The target is an iron complex transport system ATP-binding protein from unclassified Oscillospiraceae.

Target sequence: MSDLIVKDISVSYGPKIVVDSFSHTFEEGKIHAVMGPNGCGKTTLIKKIVEQYSGKGQIAYVPQETFGNIALSVYDVVGLGRYDKSRFFTGLTSNDKDLVGKAISDMELQGLESRIYDTLSGGEKQRTMIARALAQDTPWTILDEPSSSLDVRHTVLTMKILDRLCREEGKSFIVVLHDINTAASFADSFILMKDGKKVDASSSLTGEVLSSVFESHFEKVLTTDGKSFFYPSL

Starting minibinder: GKEAIIKKIEQLFEELFDEGVDLMKKSKTLEEFQEKLEELFKKAISDNSGDFDPKEFAKGFAIMYAFLTFLFAERSFFSSDDDDD

Backbone model:
């Protein structure tokens, strides 16, 4: 297991440059937040990293959207993380089943294993999709806005789970986040993008950098335990 | 015998997977892909119904359908020119 090194990623659609010479080394064992205004190239960057990264089994990907029309139990959906062309006939091994069970437990889906996926709440569906990615048992997991349409409770639960997996099991995460204060609360590293380019990369956020990147005024406020909270103000 | 039927079903799963992946290249939306995939699976089952009872392998087909659906969503995501997250 090692750092994820990304060099000179550029993506254009015809004449439109969407990602422009992005380079970064993502340190292993950390949660990295990729942030920036809408349209700055975050999703395109993540898509390209997943597409181009060498060596199968290095990255599991969790897309932003959850899917319907799946008449499978939670257990079976998480199990999709273990399937490949050959396994559809042979089925899952004992080790595969252990990894599926662990992923279900890690994402706090105990008791839901037999539930049909389509009957789940949005938060439960999201945790099931993350569990499917975790069942792949890869060193890196990339999540695209894992909490964009969920309530605060589900967001906090999900990020706490990722933090625990990172700290206790050495897992590494790249998370595309729009919510500045979710990122500030849970991420170890902050990569800020604007106009297709990396414009900042740091272990901390400042009001000045956020104000510049998002073109809005932000003030930094400290919580009682000394963590940063960012308030958008005039 | 039983062994020959099992090999035939194994080959059917592999062929369906390959055809499903090819179908992704020809589909523009998830709904379009799912409609075509359902037709593909129905035809394959009908063409082979004399060799095996489809109910005995229904879970395997459902698993593959779901897997290919997720794979299509990921491929559509990668082939999209959507630059906003």
């Amino acid at each position: 297991m090692s750092d994820l090194i990304v060099k000179d990623i550029s993506v254009s659609y015809g004449p439109k440059i969407v990602v422009d010479s992005f380079s970064h080394t993502f340190e292993e064992g950390k949660i990295h937040a990729v942030m920036g205004p809408n349209g700055c190239g975050k999703t395109t960057l993540i898509k390209k990293i997943v597409e181009q990264y060498s060596g199968k089994g290095q990255i599991a990907y969790v897309p932003q959207e959850t899917f319907g029309n799946i008449a499978l139990s939670v257990y079976d959906v998480v199990g999709l993380g273990r399937y490949d062309k050959s396994r559809f006939f042979t089925g899952l091994t004992s080790n595969d089943k252990d990894l599926v069970g662990k992923a279900i437990s890690d994402m706090e889906l105990q008791g839901l294993e037999s539930r049909i996926y389509d009957t789940l709440s949005g938060g439960e569906k999201q945790r099931t999709m993350i569990a499917r990615a975790l069942a792949q048992d890869t060193p890196w997991t990339i999540l695209d806005e894992p909490s964009s349409s969920l309530d605060v409770r589900h967001t906090v639960l999900t990020m706490k789970i990722l933090d625990r997996l990172c700290r206790e099991e050495g897992k590494s995460f790249i998370v595309v986040l729009h919510d500045i204060n979710t990122a500030a609360s849970f991420a170890d590293s902050f990569i800020l993008m604007k106009d297709g380019k990396k414009v900042d990369a740091s272990s901390s956020l400042t009001g000045e950098v956020l104000s510049s990147v998002f073109e809005s005024h932000f003030e930094k406020v400290l919580t009682t335990d000394g963590k940063s909270f960012f308030y958008p103000s005039l | 015998g039983k062994e020959a039927i099992i090999k035939k079903i194994e080959q059917l799963f592999e062929e369906l997977f390959d055809e499903g992946v090819d179908l992704m290249k020809k589909s523009k939306t998830l709904e379009e892909f799912q409609e075509k995939l359902e037709e593909l699976f129905k035809k394959a089952i009908s063409d082979n119904s004399g060799d095996f009872d489809p109910k005995e392998f229904a879970k395997g087909f459902a698993i593959m359908y779901a897997f290919l659906t997720f794979l299509f969503a990921e491929r559509s995501f990668f082939s999209s020119d959507d630059d906003d997250d």

All structures and binding changes described here are computer predictions, not laboratory measurements.

What happens when the binder changes E to W at position 10, D to L at 18 and D to E at 85? The old residues touch the target's F89, K85 and K42 respectively, both aspartates through salt bridges. The variant is expected to be a weaker binder. W10 still meets F89, but the pose shifts and both bridges vanish; leucine has no charge to offer K85.

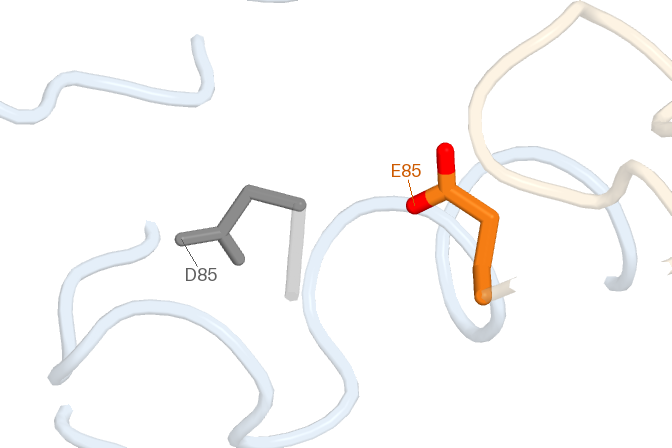
D to E at position 85, with no target residue near enough to draw; close-ups show old side chains gray, new ones orange and target residues blue. These views use one predicted model apiece and draw its polar contacts as dashes; some don't hold up in repeat predictions, and the text doesn't count them.

How about E to G at position 14, M to F at 64 and D to Y at 81? E14 rests against the target's K85 and M64 against its F88, while D81 has no steady partner. This round is predicted to be damaging. F64 keeps its contact, but G14 loses K85, and glycine may also loosen the first helix.

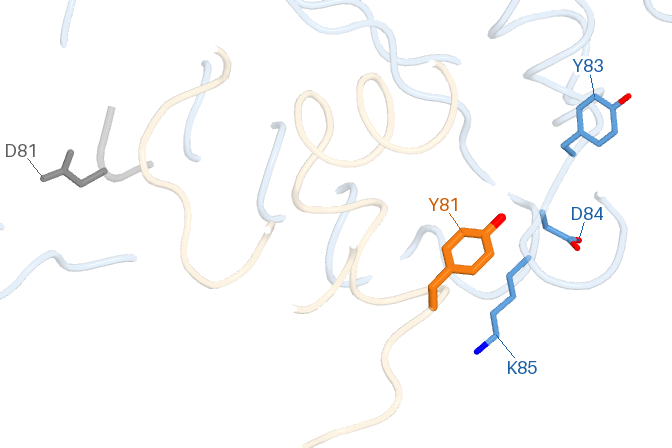
D to Y at position 81, with target Y83, D84 and K85.

What follows from I to F at position 9, E to Y at 74 and D to R at 81? I9 touches the target's F89, E74 pairs with its R132, and D81 is free. A much weaker binder is expected. The model cannot place it reliably, so losing the charge opposite R132 is only a possible cause.

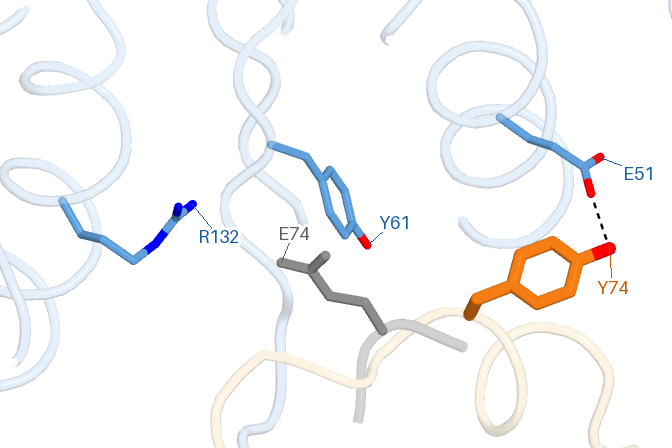
E to Y at position 74, with target E51, Y61 and R132.

Next, what of D to W at position 18, F to W at 77 and F to M at 78? D18 bridges to the target's K85, F77 touches its T43, K47 and Y61, and F78 its K47 and V50. The combination is predicted to be damaging. M78 adds E51, but W77 keeps only K47. W18 merely leans on K85, so the lost charge pairing may contribute.

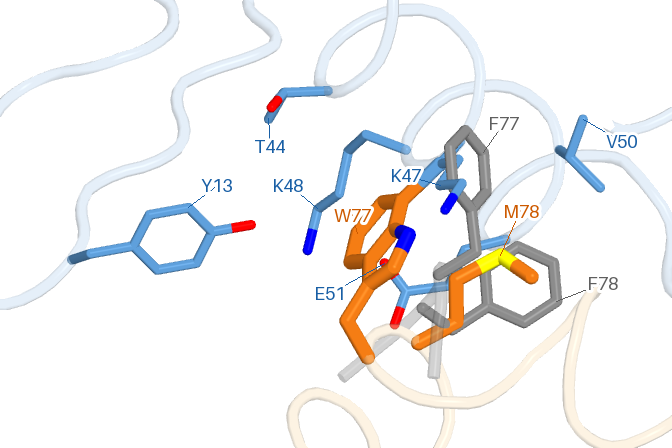
F to W at position 77 and F to M at 78, with target K47, V50 and E51.

How does the binder respond to F to P at position 70, F to I at 78 and D to N at 85? F70 nestles among the target's F67, I70, V77, L80, M129 and R132; F78 touches its K47 and V50, and D85 its K42. Predicted binding is far weaker, with no reliable placement. Proline is the likeliest cause, since it removes a well-surrounded ring and disrupts helical hydrogen bonding.

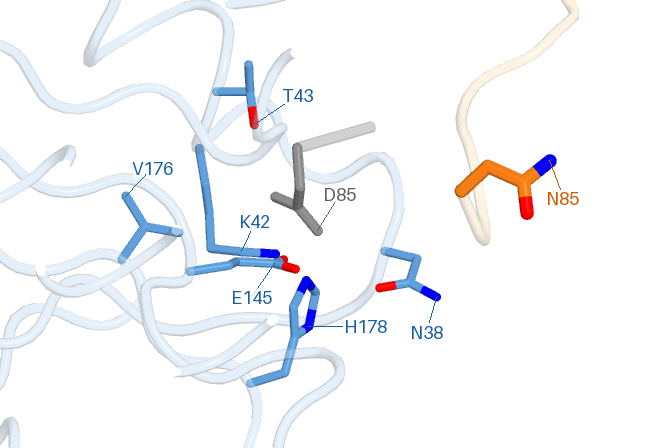
D to N at position 85, with target N38, K42 and T43.

What about M to P at position 64, E to L at 74 and F to I at 78? These residues meet the target's F88, R132 and the K47–V50 patch respectively. The round is predicted to be severely damaging. P64 still touches F88, L74 meets Y61 and I78 meets E51, but the salt bridges to target R132 and D76 disappear. Proline may distort the third helix.

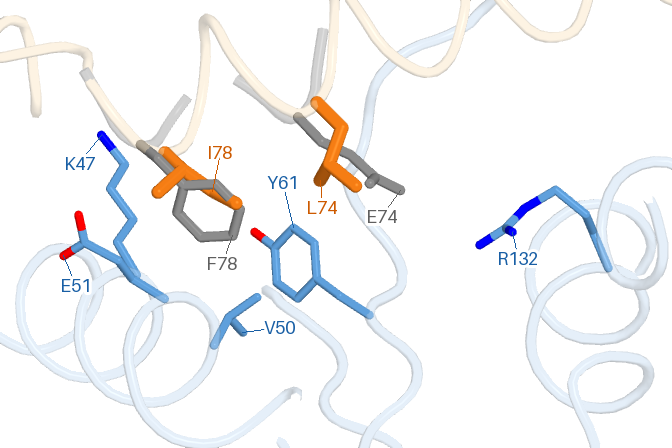
F to I at position 78 and E to L at 74, with target V50, E51, Y61 and R132.

What if the tail changes D to K at position 81, D to M at 83 and D to N at 85? D81 is free, D83 grazes the target around G39, and D85 pairs with its K42. These changes are predicted to be tolerated. The pose shifts and none of the new residues finds a firm partner, suggesting that the K42 bridge is dispensable.

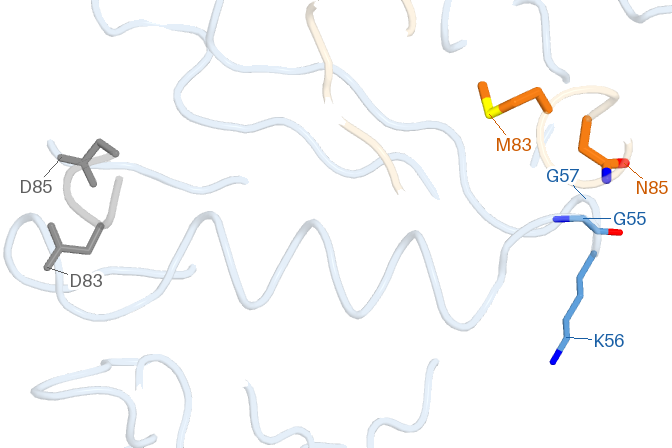
D to N at position 85 and D to M at 83, with target G55, K56 and G57.

Where do F to Y at position 17, E to G at 38 and A to T at 66 lead? F17 touches the target's K85 and F88, E38 has no steady partner, and A66 meets target I70, L72 and L80. The variant is expected to be a stronger binder and becomes the parent sequence. Y17 keeps both partners, T66 keeps L72 and L80, and the binder's D84 gains a hydrogen bond to target G41. Threonine may fill its hydrophobic site better, though no change is tested alone.

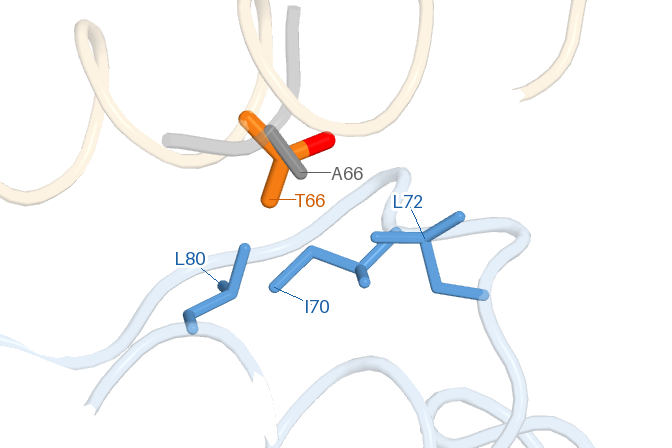
A to T at position 66, with target I70, L72 and L80.

How does this parent sequence take F to H at position 13, I to V at 63 and E to S at 74? F13 touches the target's F88 and F89, I63 its Y83 and F88, and E74 its Y61 and R132. The predicted damage is large. V63 keeps its partners, but H13 loses F88, S74 loses R132, and the binder's I6 and I9 leave F89. Poorer hydrophobic cover and the missing charge could both matter.

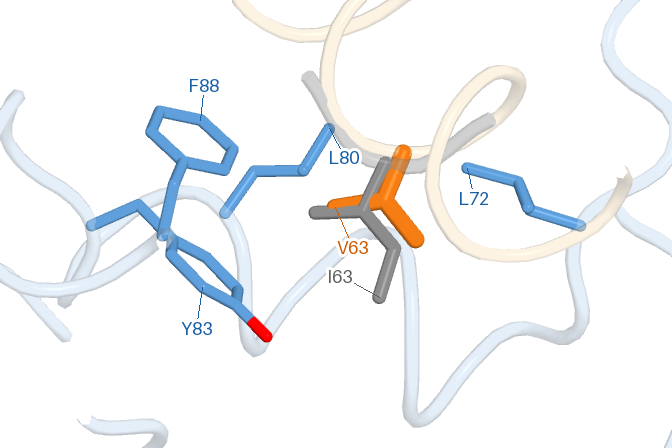
I to V at position 63, with target L72, L80, Y83 and F88.

What comes of L to M at position 30, F to W at 77 and S to W at 80? L30 touches the target's F67, F77 its K47 and K48, and S80 hydrogen-bonds to its Y13. Little change in binding is expected. M30 keeps F67, and W80 rests on Y13, perhaps compensating for W77, which only brushes E51.

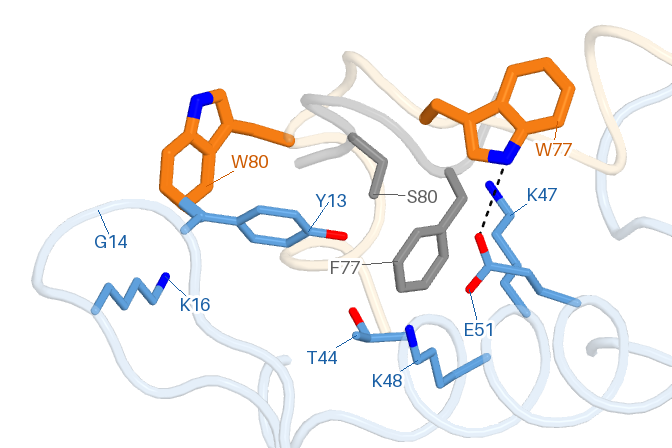
F to W at position 77 and S to W at 80, with target Y13, K47, K48 and E51.

And I to L at position 9, D to R at 82 and D to S at 84? I9 touches the target's F89, D82 grazes its K16 and T44, and D84 forms hydrogen bonds from G41 to T43 and a salt bridge with K42. The round is predicted to be tolerated. L9 keeps F89, R82 brushes Y13 and S84 lets go, again suggesting that the tail's polar contacts add little.

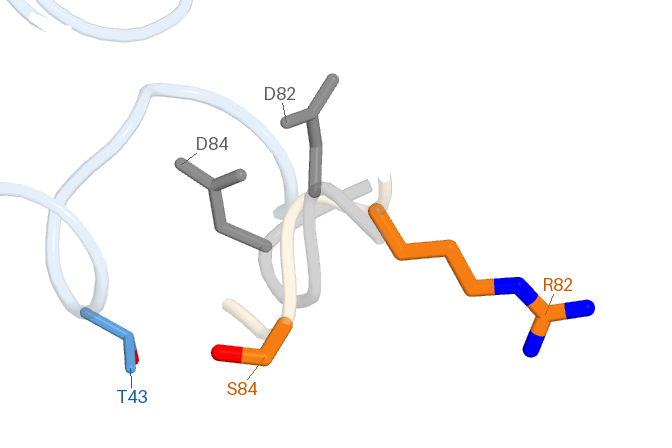
D to S at position 84 and D to R at 82, with target T43.

What results from Y to H at position 17, F to Y at 67 and S to G at 80? Y17 touches the target's K85 and F88, the binder's F67 meets target Y83 and F88, and S80 bonds to target Y13. Predicted binding stays about level. Y67 keeps both partners, while H17 loses F88 and G80 loses Y13; new backbone hydrogen bonds to target K47 may offset this.

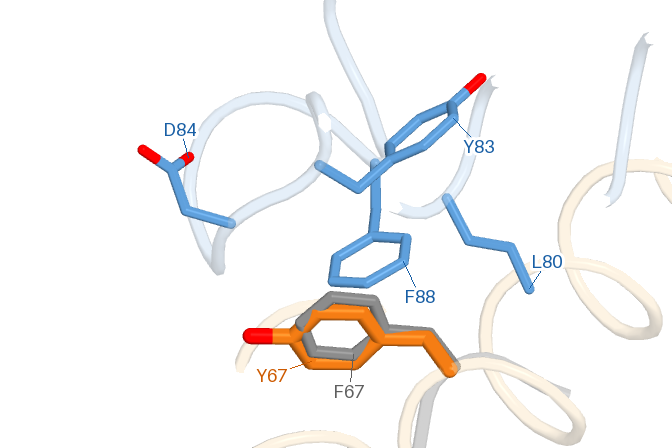
F to Y at position 67, with target L80, Y83, D84 and F88.

How do G to I at position 60, F to Y at 67 and D to M at 83 fare? G60 has no steady contact, the binder's F67 meets target Y83 and F88, and D83 grazes target T43. The set is predicted to be advantageous and gives the new parent sequence. I60 joins Y67 against Y83 and F88, while M83 brushes V18. Since the other two changes appeared in neutral rounds, isoleucine's added hydrophobic surface is the likeliest explanation.

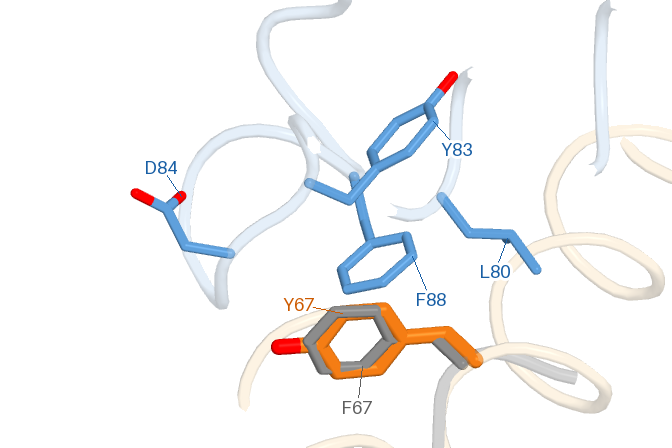
F to Y at position 67, with target L80, Y83, D84 and F88.

What is the effect of K to H at position 59, D to K at 82 and D to N at 85? K59 pairs with the target's D76, D82 grazes its T44, and D85 bonds to its G39 backbone. These changes are predicted to be tolerated. N85 detaches and K82 skims Y13 and K47, but H59 hydrogen-bonds to D76, apparently an adequate substitute for the salt bridge.

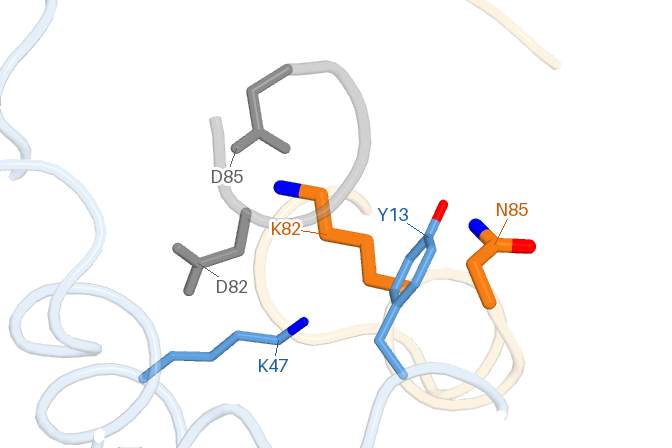
D to N at position 85 and D to K at 82, with target Y13 and K47.

What happens with K to H at position 59, A to Q at 73 and F to I at 78? Here K59 pairs with the target's D76, A73 touches its F67, and F78 its Y13. A stronger binder is expected, and all three changes are kept. H59 bonds to D76, Q73 reaches the backbone of target E65, and I78 settles against V50 and E51. The latter two may supply the gain, which would suggest that the prolines drove the earlier losses involving I78.

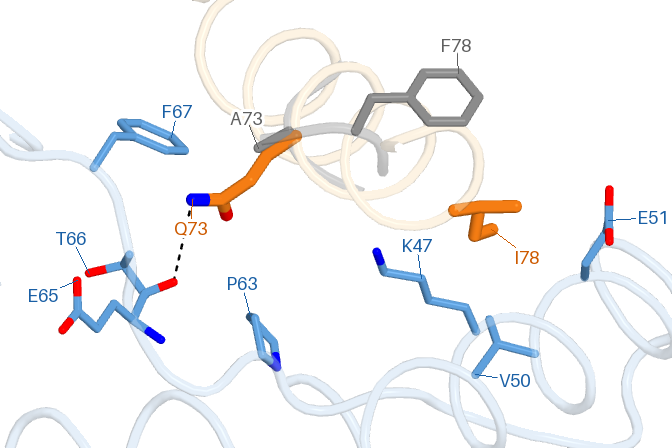
F to I at position 78 and A to Q at 73, with target V50, E51, E65 and F67.

This design is the best overall, and is expected to be a much stronger binder than the starting one.

Final sequence: GKEAIIKKIEQLFEELYDEGVDLMKKSKTLEEFQEKLGELFKKAISDNSGDFDPKEFAHIFAIMYTYLTFLFQERSFISSDDMDD

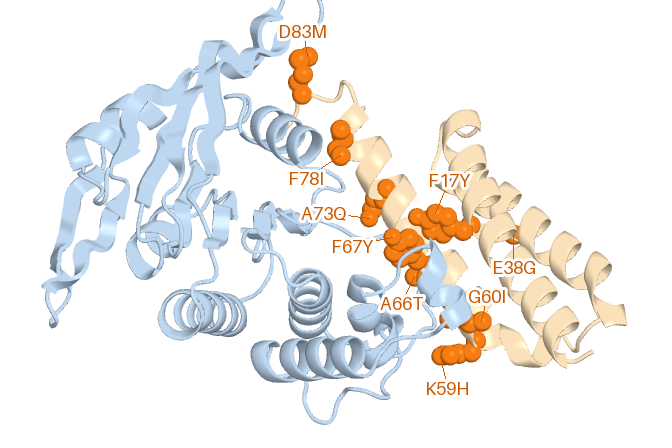
The final complex, with the target pale blue, the binder pale orange and the changed side chains as orange spheres.

For this target, the predictions favor a broad hydrophobic face. Binder I6, I9, F13 and Y17 cover the target's F88–F89 patch, and I60, I63, M64 and Y67 add nonpolar bulk around its Y83 and F88. Position 66 accepts a small branched residue beside target L72 and L80, while the ring of F70 fills the pocket reaching M129 and R132. Further along, F77 and I78 suit the surface around target K47, V50 and Y61.

Among polar groups, the predictions favor hydrogen-bond donors at binder positions 59 and 73, facing target D76 and the E65 backbone. They also favor keeping the acids at 18 and 74, although these were only replaced alongside other changes, and E74 ends up against target Y61 without its R132 bridge. The tail is comparatively forgiving. Prolines in the third helix, glycine at 14 and a polar ring at 13 appear only in variants predicted to bind more weakly, and are best avoided.